Researcher: The target is the sulfur carrier protein ThiS: MRISVTVNGTKREFEAPVNIGGALKVEGYEGMLVAVAVNGHFVPKAQHGVSRLKDGDEVEIVSPMQGG
The starting design is an antibody Fv: VH: QVQLQESGPGLVKPSETLSLTCTVSGGSVTSSNYIWGWIRQPPGKGLEWIGSILAGRILHYNPSLKSRVTISVDTSKNQFSLKMNSMTAADTAVYYCARSGPDLDEGRGVQFGGPIDYWGQGTLVTVSS VL: QSALTQPPSVSGAPGQRVAISCTGSSANIGAGEYVHWYQQLPRTAPKLLIYGNSKRASGVPDRFSGSQSGTSASLVITGLQPEDEADYFCQSADDITSDPVFGTGTKVTVL

Folding the sequences together gives this model.
């Protein structure tokens, strides 16, 4: 089953089930230092491998500037 | 130079909602480099984190307070705000707005547990019974 | 939300050395989360003193130093001065939730 998820304002489709870690890999963020929110709420990195996305979720991926 | 200033009422009745605003100058509340937060300190006691917002849109709340707290941003005024419902005497405290910057070591970037490099002056909120 | 444990007070004469411990657990300091320190002068807001375990914030004299070992951290003040009389708080983070975790606070008295 495919789901529609908004990633940084752009609609993307994923094959469900998909977790945040999987979505980050598909979107080209594998191995990158990023902050992730789902529907406006921060999801800690330790939870990326278990937090599933649902149809209509809004995902924000932020790459904070390093070193100040 | 970044400056933060809290504003709002100093007295709140029990069961009512606290509403505080932090006005930021010298920096942007939507910057992805910084987390903006609320911290409180009961008189003579320690510090308790209430909640924070990253880049003007990513929220993280203290789980013991989450059910009654809302943090929001007004980008046009460069402000962020705290609403806290159902106030009781236990909520009497000095309320600080604050900025958390990136951990400067080892390229970790900004973290919700990172150092708080700017604090507002604090505003005492008393909940009268 | 867990607190990091600090001694309630420490004291020293001018010129002496004082140390403030900050004891956490495997869920924060022991998991490799950094420790930051704040100075709070009477009736003022906290001010960042030390970050990233041992880095001094801008304008902080080198008589202030921080360190971390195991599940604990330490702030050391050498050459104690009257203006150092304040409350000191450590801060780390929960390694799972990223929640900030503050210490219980230590009052430093200069005799």
How does it sit?

Modeller: Structures and binding outcomes here are all predictions, with no measurements behind them. Numbering is sequential along each chain; HC and LC mark the antibody's heavy and light chains, and unprefixed residues belong to ThiS.

In CDR-H2, HC Arg57 forms a salt bridge with Glu60, HC Ile58 rests against Ala37, Phe42 and Val62, and HC Leu59 makes backbone-to-backbone hydrogen bonds with Gly40 and Phe42. HC His60, HC Phe112 and LC Ser98 also surround Phe42. Further out, HC Asn33 hydrogen-bonds to the Met65 backbone, HC Val110 meets Pro64, and LC Ile96 meets Ala46.

Researcher: Does HC Ile58 to Thr improve complementarity with the target?

Modeller: No, predicted binding worsens, and the parent, meaning the best design so far, stays. Isoleucine covers Ala37, Phe42 and Val62, whereas the mutant has no reliable placement. A smaller, polar side chain probably suits that hydrophobic patch poorly.

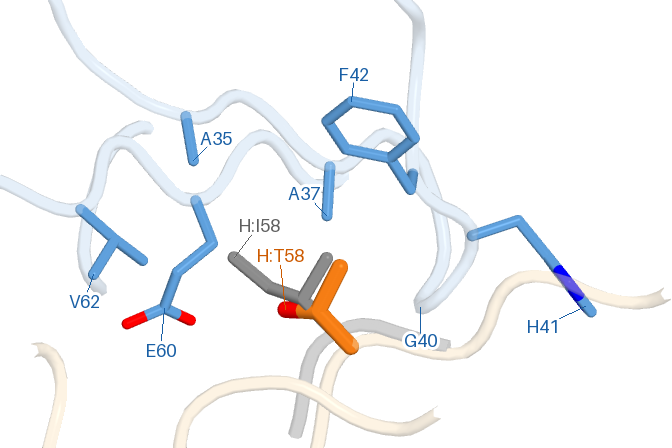
HC Ile58 to Thr near Ala37, Phe42 and Val62, with the old side chain gray, the new one orange and target residues blue. These views use one predicted model apiece and draw its polar contacts as dashes; the text counts only contacts that most of the models share.

Researcher: True or false: HC Pro102 to Asn would favor binding.

Modeller: False; it is predicted to disfavor binding. This CDR-H3 proline has no consistent target contact, yet the mutant's docking becomes uncertain. Contacts don't explain it; perhaps the rigid ring helps shape the loop.

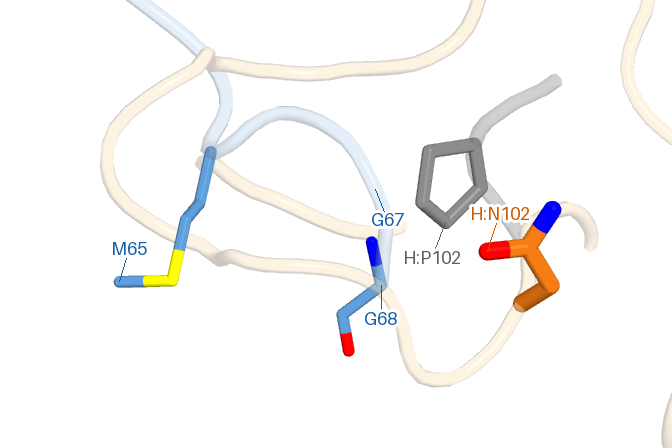
HC Pro102 to Asn, overlaid on the parent's pose, near Met65, Gly67 and Gly68.

Researcher: Would one anticipate weaker binding from HC Arg108 to Leu together with LC Ser98 to Pro?

Modeller: Yes, weaker binding is anticipated. The arginine only grazes Leu33, while the serine lies against Phe42, and the mutant cannot be placed reliably. Proline might distort CDR-L3, but either substitution could be responsible.

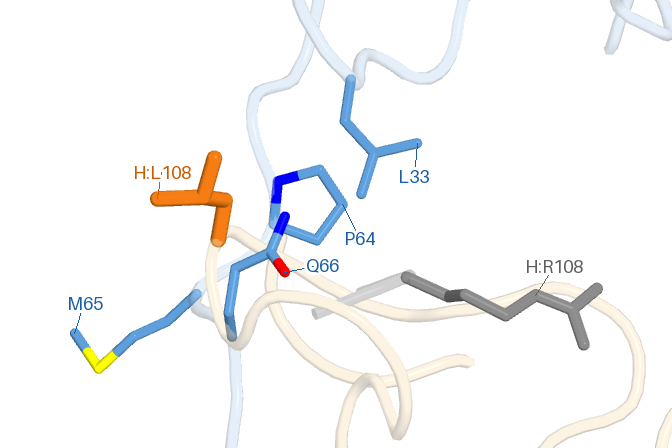
HC Arg108 to Leu, overlaid on the parent's pose, near Leu33, Pro64 and Met65.

Researcher: Does HC Val110 to Thr do anything to binding?

Modeller: Yes, it weakens predicted binding. Valine in CDR-H3 sits against Pro64; with threonine, no dependable pose emerges. The two are nearly the same shape, so the likely cost is putting a hydroxyl against a nonpolar ring.

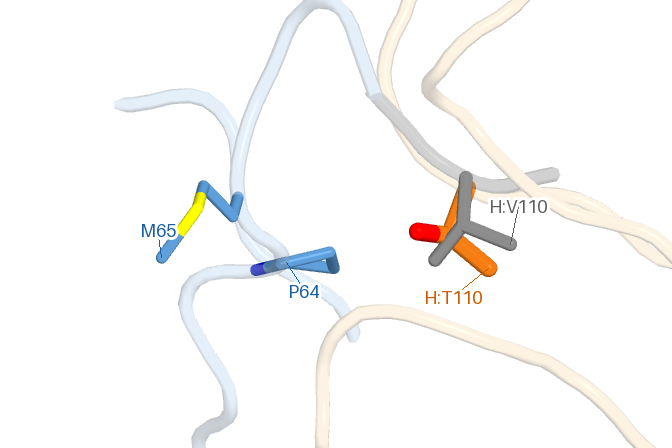
HC Val110 to Thr, overlaid on the parent's pose, near Pro64 and Met65.

Researcher: Following HC Gly109 to Lys and LC Ile96 to Leu, how does the mutant compare?

Modeller: It is predicted to bind better and becomes the parent. Glycine brushes Leu33, and lysine brushes Pro64 as well. Leucine in CDR-L3 keeps the Ala46 contact, and HC Val110 gains Ala35. These small changes don't reveal which substitution helps.

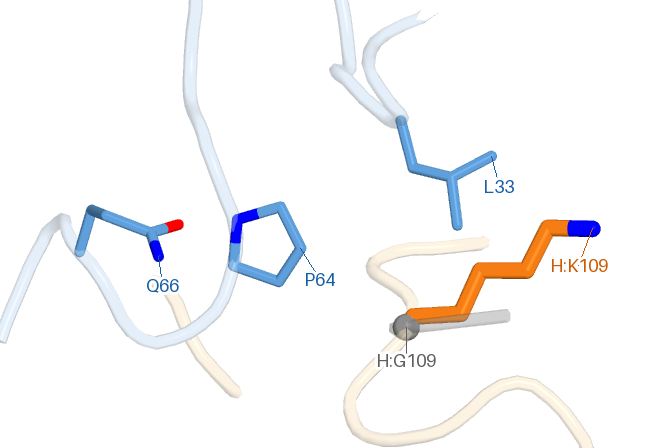
HC Gly109 to Lys near Leu33, Pro64 and Gln66.

Researcher: Do HC Tyr61 to Pro and LC Thr97 to Met together improve complementarity?

Modeller: No, modelled binding worsens. Proline loses tyrosine's light touch on His41, while methionine adds only a glancing contact with Gln47 to threonine's with Phe42 and Pro44. HC Asn33 gains packing with Met65, but HC Val110 loses Ala35. Proline may strain CDR-H2, though its effect isn't isolated.

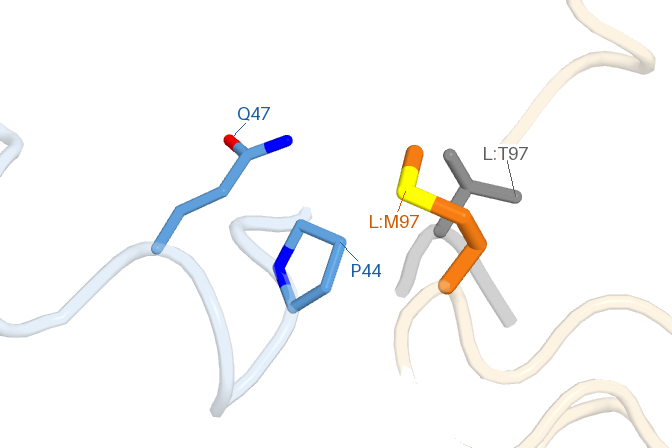
LC Thr97 to Met near Pro44 and Gln47.

Researcher: True or false: HC Arg57 to Glu with HC Glu106 to Ile would favor binding.

Modeller: False; predicted binding is far worse, with no trustworthy pose. Arginine pairs with Glu60, so glutamate there would replace attraction with repulsion. That is the likelier cause, since HC Glu106 has no stable target contact in this parent, but its replacement could matter too.

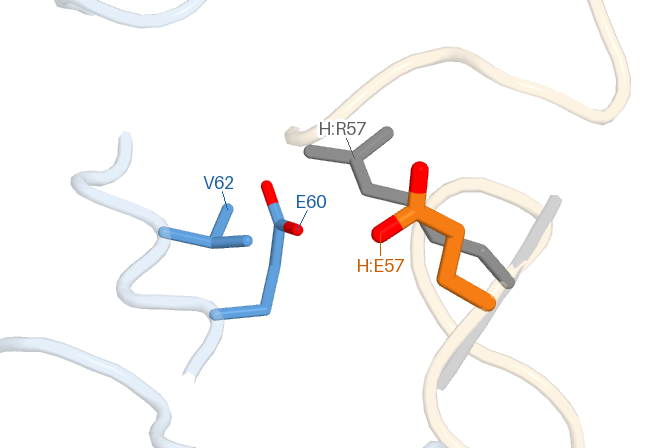
HC Arg57 to Glu, overlaid on the parent's pose, near Glu60 and Val62.

Researcher: Would one anticipate weaker binding from HC Ile58 to Met?

Modeller: No; one would anticipate better binding, and the substitution is kept. Isoleucine touches Ala37, Phe42, Glu60 and Val62. Methionine gives up Glu60 but extends to Ala35 and Val36, although HC Val110 loses Ala35. A longer, flexible hydrophobic chain seems to fit better across these target strands.

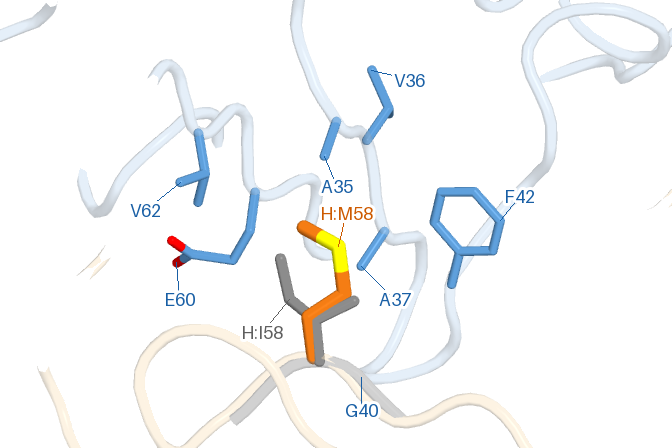
HC Ile58 to Met near Ala35, Val36, Ala37, Phe42 and Val62.

Researcher: Does HC Gly101 to Ile do anything to binding?

Modeller: Yes, it strengthens predicted binding and is carried forward. Neither residue holds a contact with the target. However, HC Ser32 gains a hydrogen bond to the Ser63 backbone, and HC Met58 trades Phe42 for Glu60 and Ile61. The effect looks indirect, perhaps through a firmer CDR-H3 that adjusts how the antibody sits.

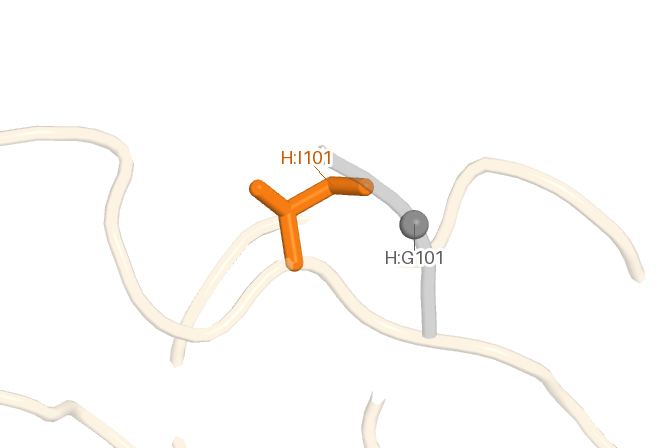
HC Gly101 to Ile, with no target residue close enough to be drawn.

Researcher: Following HC Lys109 to Gly, which restores the original residue, how does binding compare?

Modeller: It is better in the prediction, so this is the new parent. Lysine by now presses against Lys45, whereas glycine just skims Leu33 and Lys45. The backbone hydrogen bond with Lys45 passes from HC Arg108 to HC Glu106, and HC Arg57 loses some packing with Glu60. Removing the side chain may let the loop settle. LC Leu96 may therefore explain the earlier paired gain, though the background has changed since.

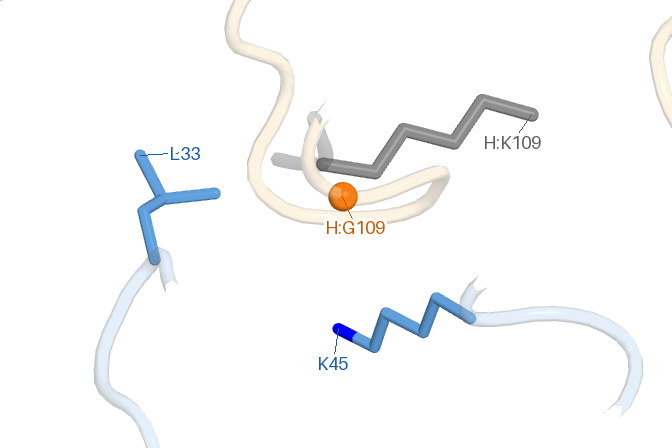
HC Lys109 to Gly near Leu33 and Lys45.

Researcher: Do HC Leu59 to Lys and HC Gly107 to Asn together improve complementarity?

Modeller: No, predicted binding worsens sharply, and the placement becomes unreliable. Leucine lies against His41 while its backbone bonds to Gly40 and Phe42; the glycine lightly touches Lys45. Lysine might unsettle that backbone pairing, or asparagine might hinder a turn in CDR-H3. The two cannot be separated.

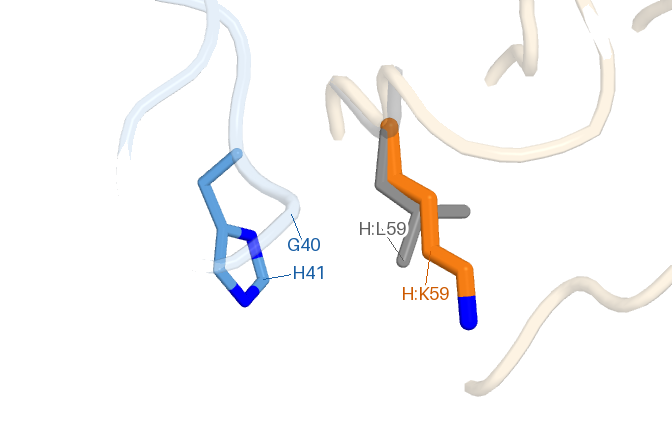
HC Leu59 to Lys, overlaid on the parent's pose, near Gly40 and His41.

Researcher: True or false: HC Leu104 to Val would favor binding.

Modeller: False; predicted binding is about the same, so leucine stays. In CDR-H3 it contacts Pro64 and Gln66, while valine contacts Leu33 instead. One nonpolar contact apparently makes up for another.

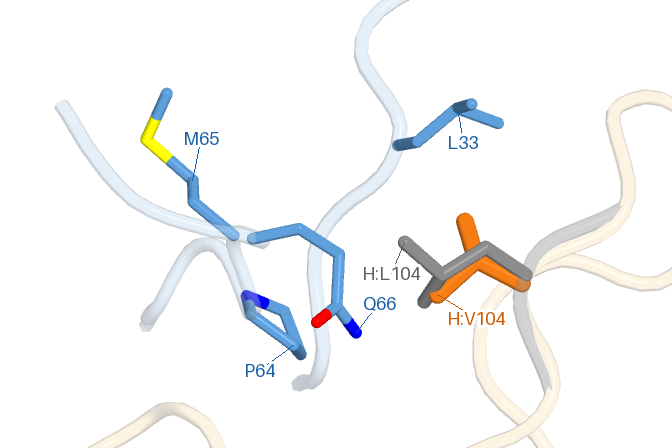
HC Leu104 to Val near Leu33, Pro64 and Gln66.

Researcher: Would one anticipate weaker binding from HC Gly109 to Glu?

Modeller: Yes, weaker binding is anticipated. Glutamate leans on Lys45 where glycine only skims it, and the backbone hydrogen bond with Lys45 moves back from HC Glu106 to HC Arg108. Lysine here gives the same arrangement, which suggests that bulk or lost backbone freedom matters more than charge.

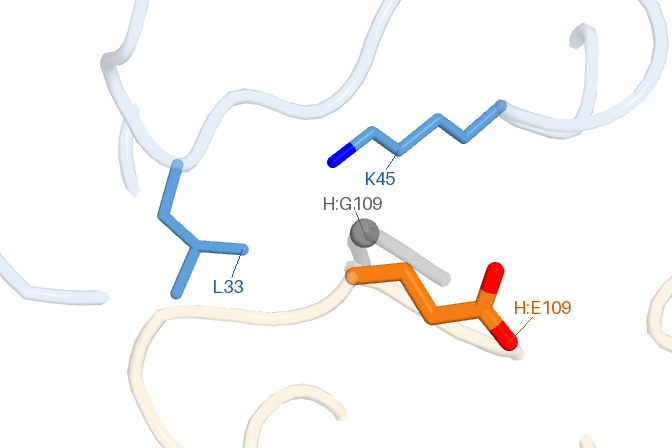
HC Gly109 to Glu near Leu33 and Lys45.

Researcher: Does HC Met58 to Thr do anything to binding?

Modeller: Yes, it greatly weakens predicted binding. Methionine spans Ala35, Val36, Ala37, Glu60, Ile61 and Val62; threonine reaches only Ala37 and Phe42. The Lys45 hydrogen bond also shifts from HC Glu106 to HC Gly107. Threonine now trails both isoleucine and methionine, consistent with a need for hydrophobic reach.

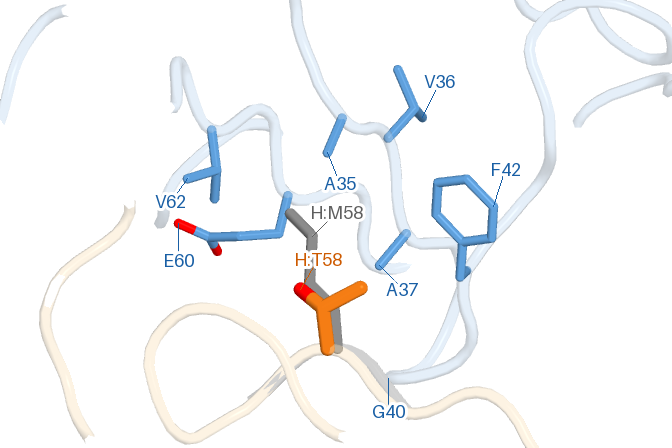
HC Met58 to Thr near Ala35, Val36, Ala37, Phe42 and Val62.

Researcher: Following HC Tyr61 to Phe, how does the mutant compare?

Modeller: It is expected to bind comparably, and tyrosine is retained. Both rings rest against His41, so the hydroxyl seems to contribute little.

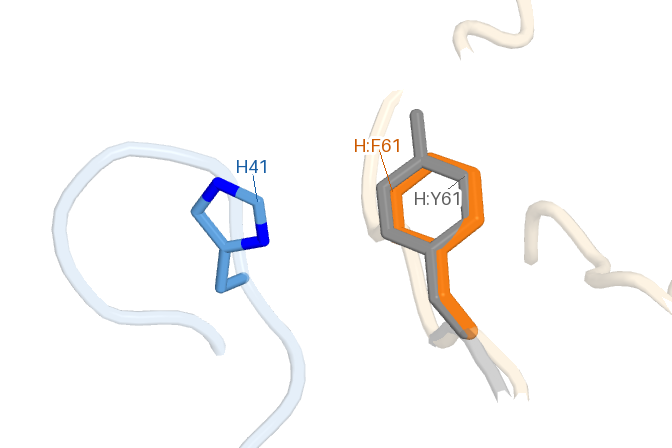
HC Tyr61 to Phe beside His41.

Researcher: Do LC Asp95 to Asn and LC Ser98 to Arg together improve complementarity?

Modeller: No, computed binding is much worse, and the docking is uncertain. The aspartate only grazes Ala46, but the serine nestles against Phe42 and Pro44. Arginine may be too large there and brings positive charge near Lys45, while asparagine removes a negative charge. Neither is tested alone.

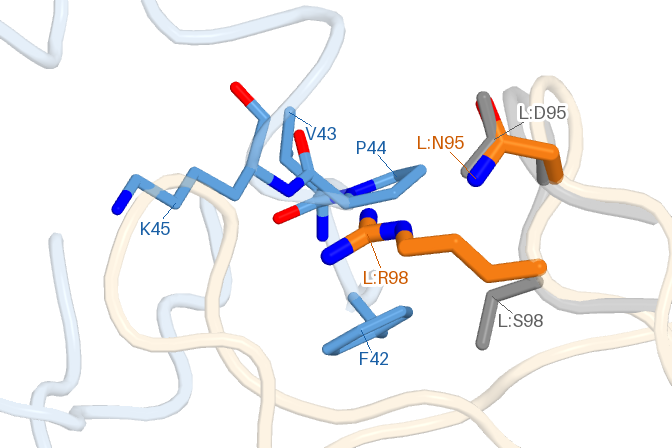
LC Ser98 to Arg and LC Asp95 to Asn, overlaid on the parent's pose, near Phe42, Pro44 and Lys45.

Researcher: True or false: HC Arg57 to Phe would favor binding.

Modeller: False; it is predicted to disfavor binding. The ring lies against Glu60 and Val62 but cannot form arginine's salt bridge. HC Met58 swaps Glu60 and Ile61 for Phe42, and the Lys45 hydrogen bond moves from HC Glu106 to HC Gly107. The added packing apparently fails to replace the charge pair.

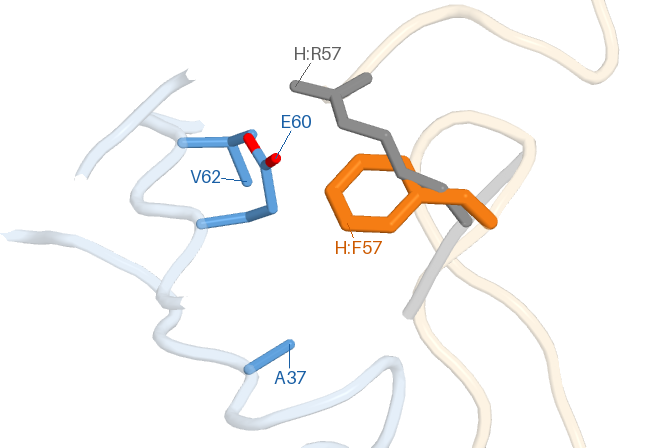
HC Arg57 to Phe near Ala37, Glu60 and Val62.

Researcher: Which design is best overall?

Modeller: The one carrying HC Ile58 to Met, HC Gly101 to Ile and LC Ile96 to Leu: VH: QVQLQESGPGLVKPSETLSLTCTVSGGSVTSSNYIWGWIRQPPGKGLEWIGSILAGRMLHYNPSLKSRVTISVDTSKNQFSLKMNSMTAADTAVYYCARSIPDLDEGRGVQFGGPIDYWGQGTLVTVSS VL: QSALTQPPSVSGAPGQRVAISCTGSSANIGAGEYVHWYQQLPRTAPKLLIYGNSKRASGVPDRFSGSQSGTSASLVITGLQPEDEADYFCQSADDLTSDPVFGTGTKVTVL
It is predicted to bind far better than the start, with a confidently modelled interface.

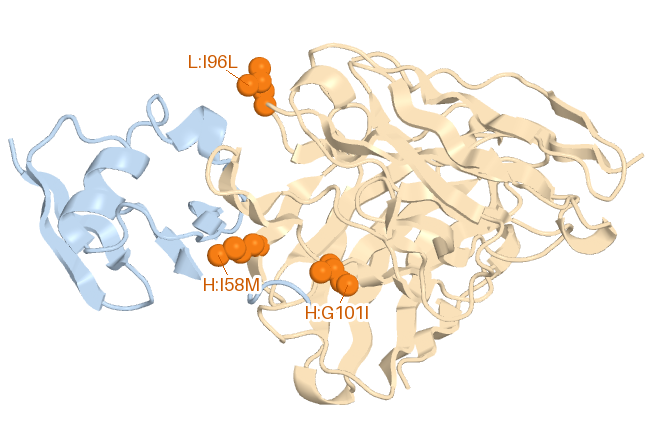
The final complex, target pale blue and binder pale orange, with side chains that differ from the start as orange spheres.

Researcher: What does this target want from a binder?

Modeller: The predictions favor an interface centered on CDR-H2: arginine at HC 57 to pair with Glu60, a long hydrophobic side chain at HC 58 across the Ala35 to Ala37 strand and Val62, and the HC Leu59 backbone bonded to Gly40 and Phe42. Either tyrosine or phenylalanine at HC 61 serves His41.

In CDR-H3 they favor nonpolar HC Val110 against Pro64, glycine at HC 109 beside Lys45, and HC Ile101 and HC Pro102, probably for loop shape; HC 104 accepts leucine or valine. HC His60, HC Phe112 and LC Ser98 surround Phe42, and LC Leu96 makes a backbone hydrogen bond with Gln47.

They disfavor threonine at HC 58 or HC 110, losing the positive charge at HC 57, and long charged side chains at HC 109. Proline or arginine at LC 98 and lysine at HC 59 also look risky, though each appears only alongside another substitution.